The target is a DUF2922 domain-containing protein from Lacticaseibacillus.

Target sequence: MNDSVQLRLIFATSDGARRTLSLSNISAKPSAETAEALMTTIANTNMFVSKGVVLYARPLEAWYVATTVEQIYQA

Starting nanobody, numbered sequentially along the chain: QVQLVESGGGLVQAGGSLRLSCAASGIISDFLFMAWYRQDPGKQRALVARIFRNGTTSYDDSVKGRFTISRDNAKNTVHLQMNSLKPEDTAVYYCNALSILDGGNYWGQGTQVTVSS

Predicted starting complex, target first:
């Protein structure tokens, strides 16, 4: 990929909704095992709470999003 | 491997100030957060302050308004400015970071803060 790596970590909130934590501009792609460990640590700390809801309560999915930009014309 | 090195601890009278620093061996933008914890002897480490990579901060209620966490990305350091110190703030203070790249939860060796009455 020629621009950047975005890691999207998807959690269930404590009240059952889905919430995404997006991490842009990381210097490398962590493995799936690393992403799972990171998400488990995030969930175990309950570090993000809004109006009584833990936002990142239970890990669900992890995705890489790669953006490719190609210049197809220049004057 | 990430290494975290704290400095700035010491002895200070109540009402005084200290500034703790934590130097990281990695690029701090690859950390999800960096944090300061403190520990009394024989007790569990307790969160004091945390700064996330997006700049959001959180504080334990007991230090709000007195302590400020900040970071310097160019120097790969995080700081804890500790004002209006109380004897209850006496503890070993630890720097903590969670690495996005390896999922590791890293700790420094700690720095002693002692506040005399």
């Amino acid at each position: 990929m020629n621009d950047s790596v975005q890691l999207r970590l998807i959690f269930a909130t404590s009240d059952g909704a889905r919430r995404t934590l997006s991490l842009s501009n990381i210097s490398a792609k962590p493995s799936a095992e690393t992403a799972e460990a990171l998400m488990t640590t995030i969930a175990n700390t309950n570090m993000f709470v809004s109006k009584g809801v833990v936002l990142y309560a239970r890990p669900l999915e992890a995705w890489y999003v790669a953006t490719t930009v190609e210049q197809i014309y220049q004057a | 491997q990430v290494q975290l090195v704290e400095s700035g601890g010491g002895l200070v009278q109540a009402g005084g100030s200290l500034r703790l620093s934590c130097a990281a061996s990695g690029i701090i933008s690859d950390f999800l957060f960096m944090a300061w914890y403190r520990q009394d002897p024989g007790k569990q480490r307790a969160l004091v302050a945390r700064i996330f990579r997006n700049g959001t901060t959180s504080y334990d209620d007991s230090v709000k308004g007195r302590f400020t966490i900040s970071r310097d990305n160019a120097k790969n350091t995080v700081h804890l400015q500790m004002n209006s110190l109380k004897p209850e703030d006496t503890a070993v203070y630890y720097c903590n970071a969670l690495s996005i790249l390896d999922g590791g939860n890293y700790w420094g060796q700690g720095t002693q803060v002692t506040v005399s009455s």

Every structure and binding outcome here is a computed prediction, with no measured affinity behind it.

Round 1 combines F33M, D102E and G103N. The binder's Phe33 rests against target Met47, while its Asp102 and Gly103 graze target Thr34. Should this variant bind worse than the starting design, our first running best?

Prediction: Yes, far worse. The model cannot place the binder with confidence, and the blame cannot be assigned to any one swap.

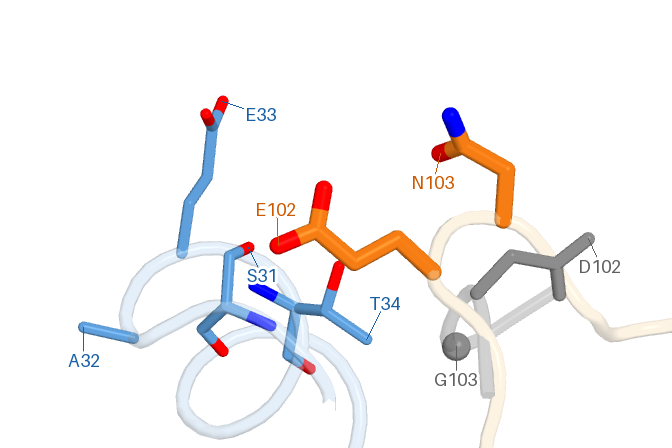
G103N and D102E laid onto the earlier pose near target Glu33 and Thr34, with old side chains gray, new ones orange and target residues blue. Each close-up shows one of several predicted models, with close polar atoms joined by dashes; a bond that most other predictions lack is treated as absent in the text.

Round 2 tries L32M in the binder's CDR1 loop, where Leu32 touches target Ile42. Does it at least equal the running best?

Prediction: Yes, it about matches it, but is not adopted. Met32 keeps Ile42 and also reaches target Leu21 and Leu23. This greasy patch seems to accept either hydrophobic side chain.

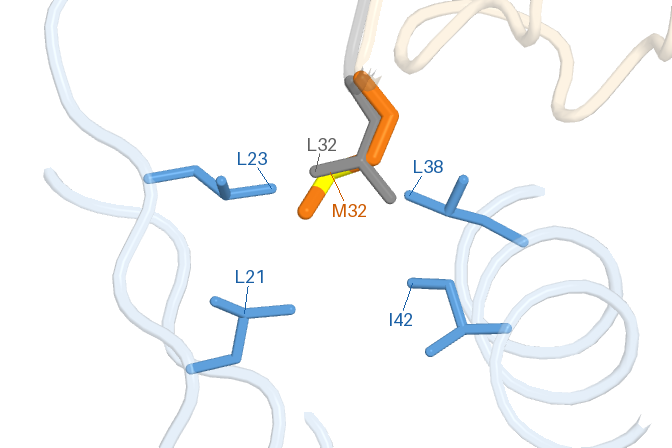
L32M with target Leu21, Leu23, Leu38 and Ile42.

Round 3 makes L101R in CDR3, where the binder's Leu101 leans on target Ala28. Keep, cut or indifferent?

Prediction: Cut; modelled binding worsens. No reliable pose emerges. A long, charged arginine is probably a poor partner for alanine's methyl group.

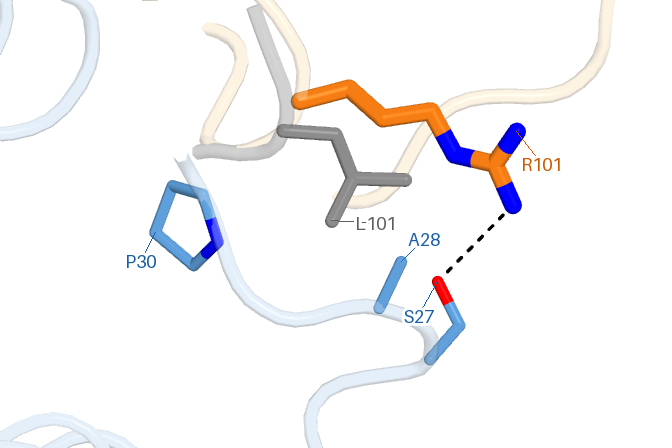
L101R with target Ser27, Ala28 and Pro30.

Round 4 takes G103L alone, replacing the CDR3 glycine that brushes target Thr34. How does that look for binding?

Prediction: Poor; computed binding deteriorates sharply. The binder's placement becomes uncertain. Glycine takes little room and allows unusual backbone angles, and the loop may need either property beside the target's helix.

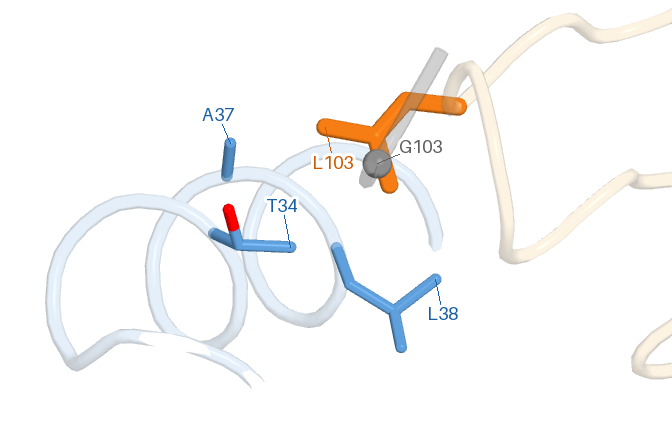
G103L with target Thr34, Ala37 and Leu38.

Round 5 tries F52W in CDR2, where the binder's Phe52 sits against target Met47 and Phe48. How does it compare with the running best?

Prediction: It should bind comparably, so Phe52 stays. Tryptophan meets the same residues, suggesting that the larger ring fits but adds little.

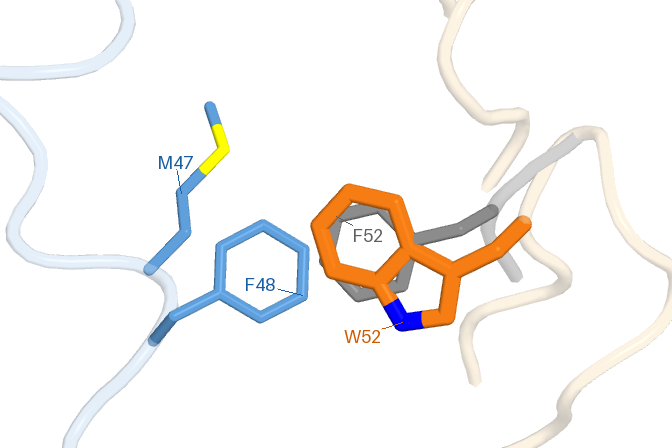
F52W with target Met47 and Phe48.

Round 6 brings G55D, T56F and L101V. The binder's Gly55 and Thr56, in CDR2, make no lasting contact, and its Leu101 touches target Ala28. Should we expect weaker binding than the running best?

Prediction: No, it should bind better, and all three swaps carry forward. Val101 retains Ala28, while Asp55 and Phe56 have no consistent partner in this model. The contacts neither explain the gain nor single out a swap.

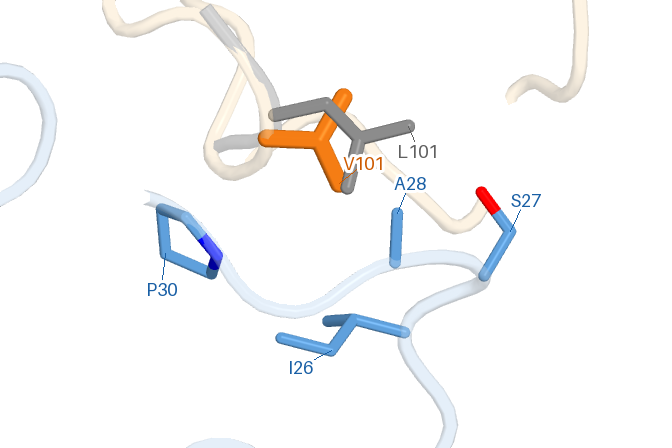
L101V with target Ile26, Ser27, Ala28 and Pro30.

Round 7 makes S58R, at a CDR2 serine with no regular hold on the target. Does it clear the bar set by the running best?

Prediction: It roughly matches it, and Ser58 stays. Arg58 hydrogen-bonds to the backbone of target Met47, but an exposed bond like this may barely repay the cost of displacing water.

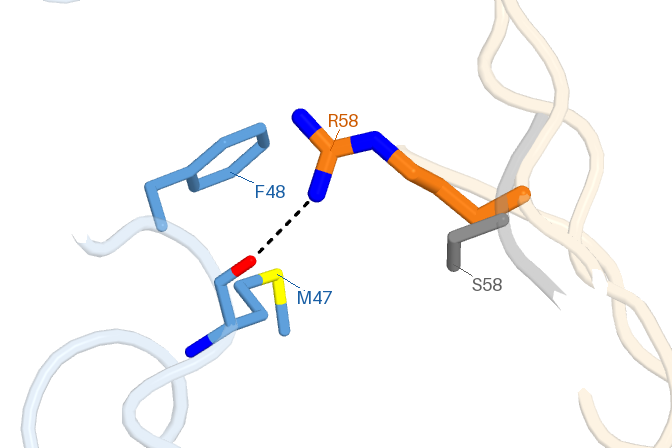
S58R with target Met47 and Phe48.

Round 8 tries M34T at the end of CDR1, where the binder's Met34 does not steadily engage the target. What is the call: keep, cut or indifferent?

Prediction: Indifferent; modelled binding is flat, and Met34 remains. Threonine also stays out of the interface, which probably explains the lack of effect.

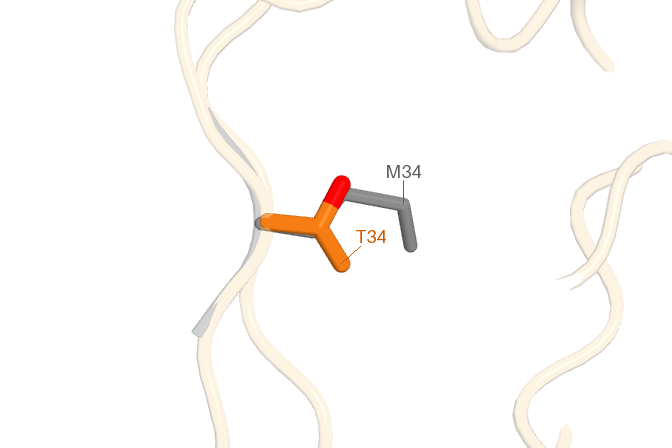
M34T, with no target residue close enough to draw.

Round 9 makes N54A in CDR2, where the binder's Asn54 has no stable target partner. How does this one look?

Prediction: Promising; computed binding improves, making this the running best. Ala54 has no partner either, but contacts shift elsewhere. The binder's Ser29 gains a hydrogen bond to the backbone of target Asn25, and its Leu32 reaches target Leu23 and Leu38. Meanwhile, binder Arg53 loses a bond to that same backbone, Phe52 leaves target Met47, and Leu98 leaves target Thr41. The benefit seems indirect, perhaps from a slightly different seating of the loops.

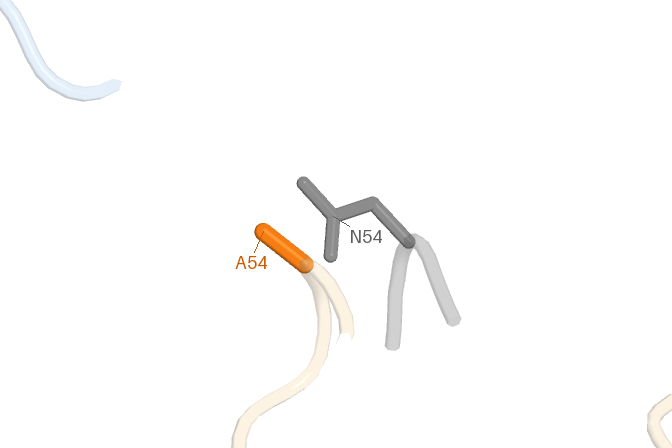
N54A, with no target residue within drawing range.

Round 10 returns to S58R, now that the binder's Ser58 lies against target Met47. How does the variant compare with the running best?

Prediction: It should bind worse. Arg58 touches target Asn46 and Met47, but the binder's Phe33 loses target Phe48. The bulk that was harmless in round 7 may be disruptive now that this position sits against the target.

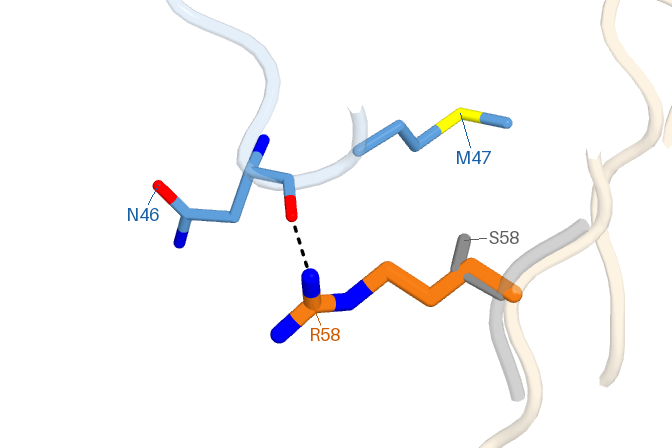
S58R with target Asn46 and Met47.

Round 11 combines F52L, R53F and F56I in CDR2. Binder Phe52 now contacts target Leu21 and Phe48, and binder Phe56 also meets Phe48. Binder Arg53 lies along target Leu23 and hydrogen-bonds to the backbone of Ser24. Should this variant bind worse than the running best?

Prediction: Yes, much worse. Leu52 and Ile56 still reach Phe48, while Phe53 touches Leu21 and Leu23 without the hydrogen bond. Losing the rings around Phe48 is a plausible cause, though no swap is isolated.

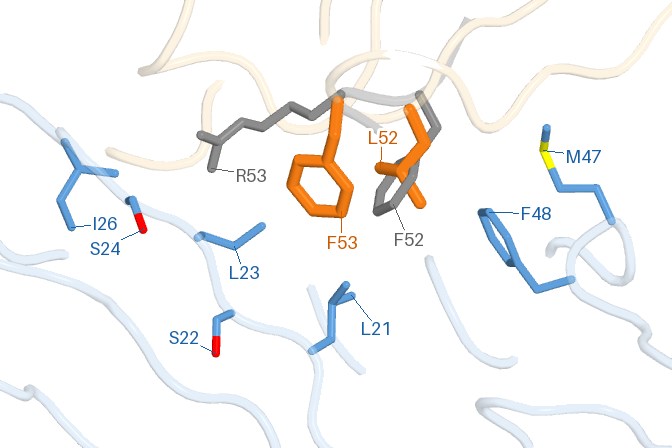
R53F and F52L with target Leu21, Leu23, Ser24, Met47 and Phe48.

Round 12 tries D102Q in CDR3, where the binder's Asp102 just skims target Thr34. Is it at least as good as the running best?

Prediction: No, it is expected to fall far short. Gln102 skims Thr34 too, and binder Leu32 loses target Leu38. These small changes hardly explain the drop, though the short, charged aspartate may help shape its loop.

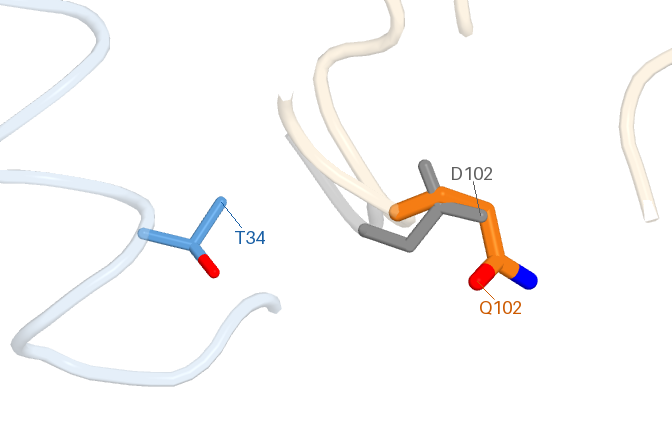
D102Q with target Thr34.

Round 13 groups F33Y, I100F and G103S. Binder Phe33 now covers target Thr45, Met47 and Phe48. Binder Ile100 nestles among target Leu23, Ile26 and Leu38, and Gly103 grazes target Thr34. Keep, cut or indifferent?

Prediction: Cut; modelled binding worsens greatly. There is no dependable pose to inspect. A ring could crowd the Ile100 pocket, but the added hydroxyl at 33 or the lost glycine could also be responsible.

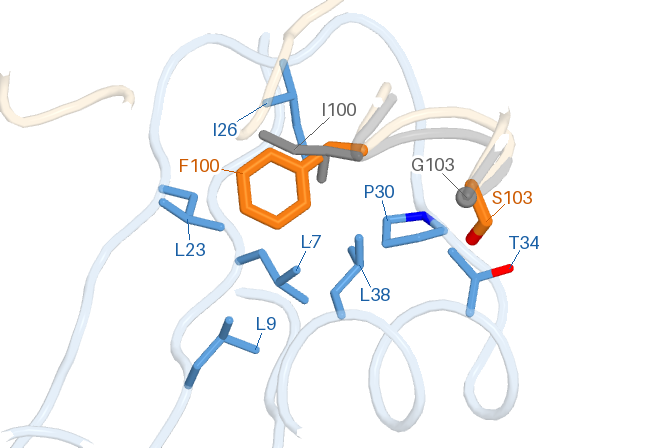
I100F and G103S laid onto the earlier pose, with target Leu23, Ile26, Thr34 and Leu38.

Round 14 makes S29D in CDR1. The binder's Ser29 rests against target Asn25 and hydrogen-bonds to its backbone. What is the outlook for binding?

Prediction: Poor, with a large computed loss. Asp29 lets go of the target, binder Leu32 loses target Leu38, and binder Phe33 loses Thr45 and Phe48. The contacts given up in round 9 return, but evidently do not compensate. Serine's small hydroxyl, which can donate a hydrogen bond as aspartate's carboxylate cannot, may anchor the better seating.

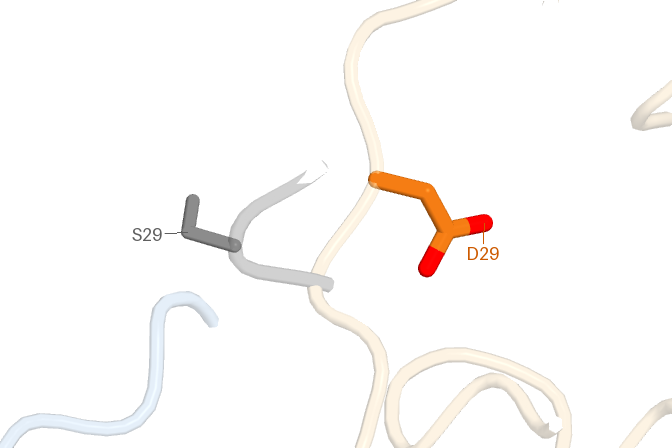
S29D, with the old binder laid onto the new pose and no target residue near enough to draw.

Round 15 combines L32T, F33Y and F52W. Binder Leu32 touches target Leu23, Leu38 and Ile42; Phe33 meets Thr45, Met47 and Phe48; and Phe52 meets Leu21 and Phe48. How does the variant compare with the running best?

Prediction: It should bind far worse. The model settles on no trustworthy pose. Tryptophan alone was tolerated in an earlier design, so suspicion leans toward the more polar side chains at 32 and 33, without settling the matter.

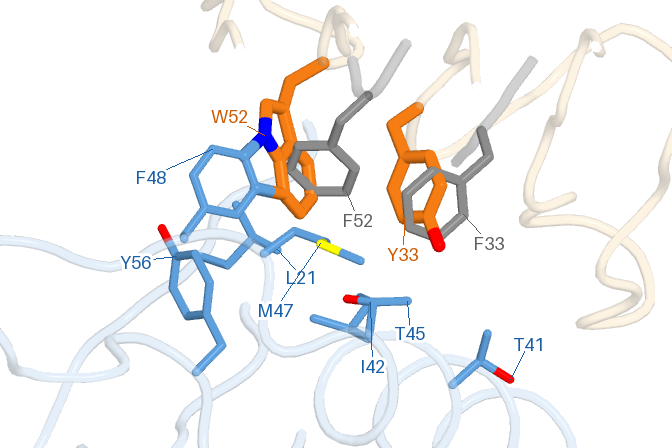
F52W and F33Y with target Leu21, Ile42, Thr45, Met47 and Phe48.

Round 16 brings R53L, T57Y and G103Q. Binder Arg53 contacts target Leu23 and the Ser24 backbone, while binder Thr57 and Gly103 lightly touch target Met47 and Thr34, respectively. Is binding expected to be worse than the running best?

Prediction: Yes, by a wide margin. Leu53 keeps Leu23 without the hydrogen bond, and Tyr57 only brushes Met47. Gln103 presses against target Ala37 and Leu38, while binder Leu32 loses Leu38. Crowding at 103 would fit round 4, though the other swaps may contribute.

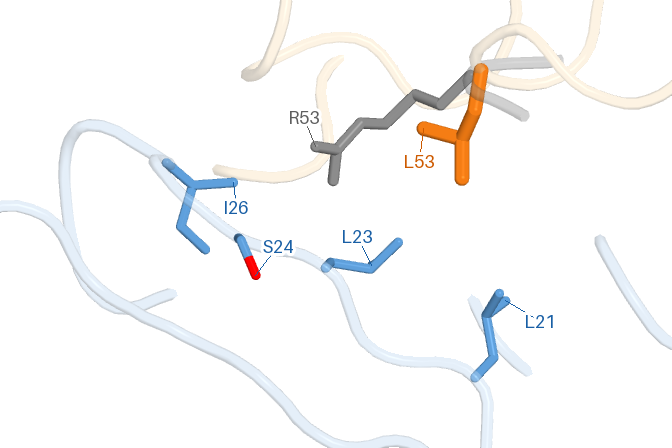
R53L with target Leu21, Leu23, Ser24 and Ile26.

Round 17 tries S58I, at the binder serine that lies against target Met47. Does it hold its own against the running best?

Prediction: No, it should fall far short. Ile58 scarcely reaches Met47. Binder Phe52 regains that methionine, but Leu32 loses target Leu38, and Phe33 loses Thr45 and Phe48. As with arginine in round 10, a larger side chain here seems to unseat Phe33.

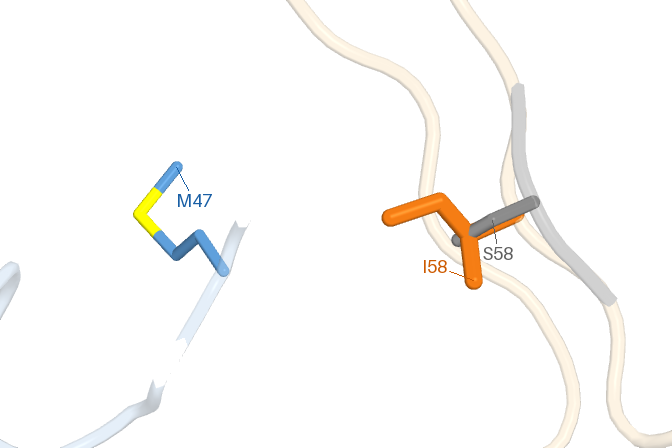
S58I with target Met47, the old binder laid onto the new pose.

Round 18 makes R53N, replacing the CDR2 arginine that touches target Leu23 and bonds to the Ser24 backbone. Keep, cut or indifferent?

Prediction: Keep; modelled binding improves, giving a new running best. Asn53 makes no persistent contact, but binder Phe52 gains target Leu23 and binder Phe56 gains target Leu55. Binder Leu32 gives up Leu38, and Ser58 gives up Met47. A short polar residue may leave Leu23 free for Phe52, whereas the phenylalanine and leucine tried at 53 occupied it themselves.

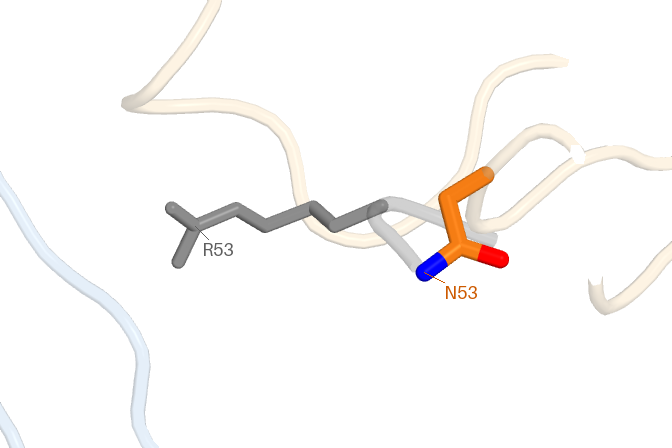
R53N, with the old binder laid onto the new pose and no target residue close enough to show.

The overall best carries R53N, N54A, G55D, T56F and L101V. It is predicted to bind far better than the start, with a confidently modelled interface.

Final sequence: QVQLVESGGGLVQAGGSLRLSCAASGIISDFLFMAWYRQDPGKQRALVARIFNADFTSYDDSVKGRFTISRDNAKNTVHLQMNSLKPEDTAVYYCNALSIVDGGNYWGQGTQVTVSS

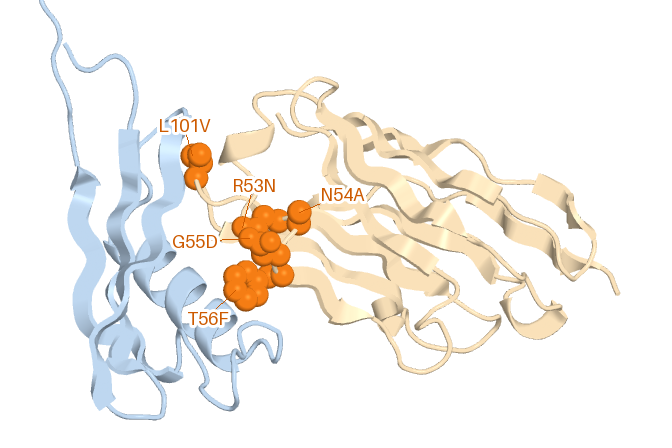
The whole final complex, with the target pale blue, the binder pale orange and side chains that differ from the start as orange spheres.

The predictions favor a binder that covers this target's hydrophobic face with aliphatic and aromatic side chains. Binder Leu32, Leu98 and Ile100 share target Leu23, Ile26, Leu38 and Ile42, and methionine also appears acceptable at 32. The rings of binder Phe33, Phe52 and Phe56 gather around target Phe48 and between them reach Leu21, Leu23, Thr45, Met47 and Leu55. Binder Arg50 adds a contact with Met47.

At the polar edge, the models favor binder Ser29, bonded to the backbone of target Asn25, and retain Asp30, bonded to target Ser27. They also prefer modest side chains beside the main contacts: asparagine at binder position 53, alanine at 54, serine at 58, aspartate at 102 and glycine at 103.

The computed results argue against aspartate at 29, bulk at 58 or 103, arginine at 101 and glutamine at 102. Tyrosine at 33, threonine at 32 and phenylalanine at 100 are suspect, though each was tried only alongside other swaps. An added contact is not enough by itself, and the gains from single swaps came from shortening side chains, apparently letting other residues fit better.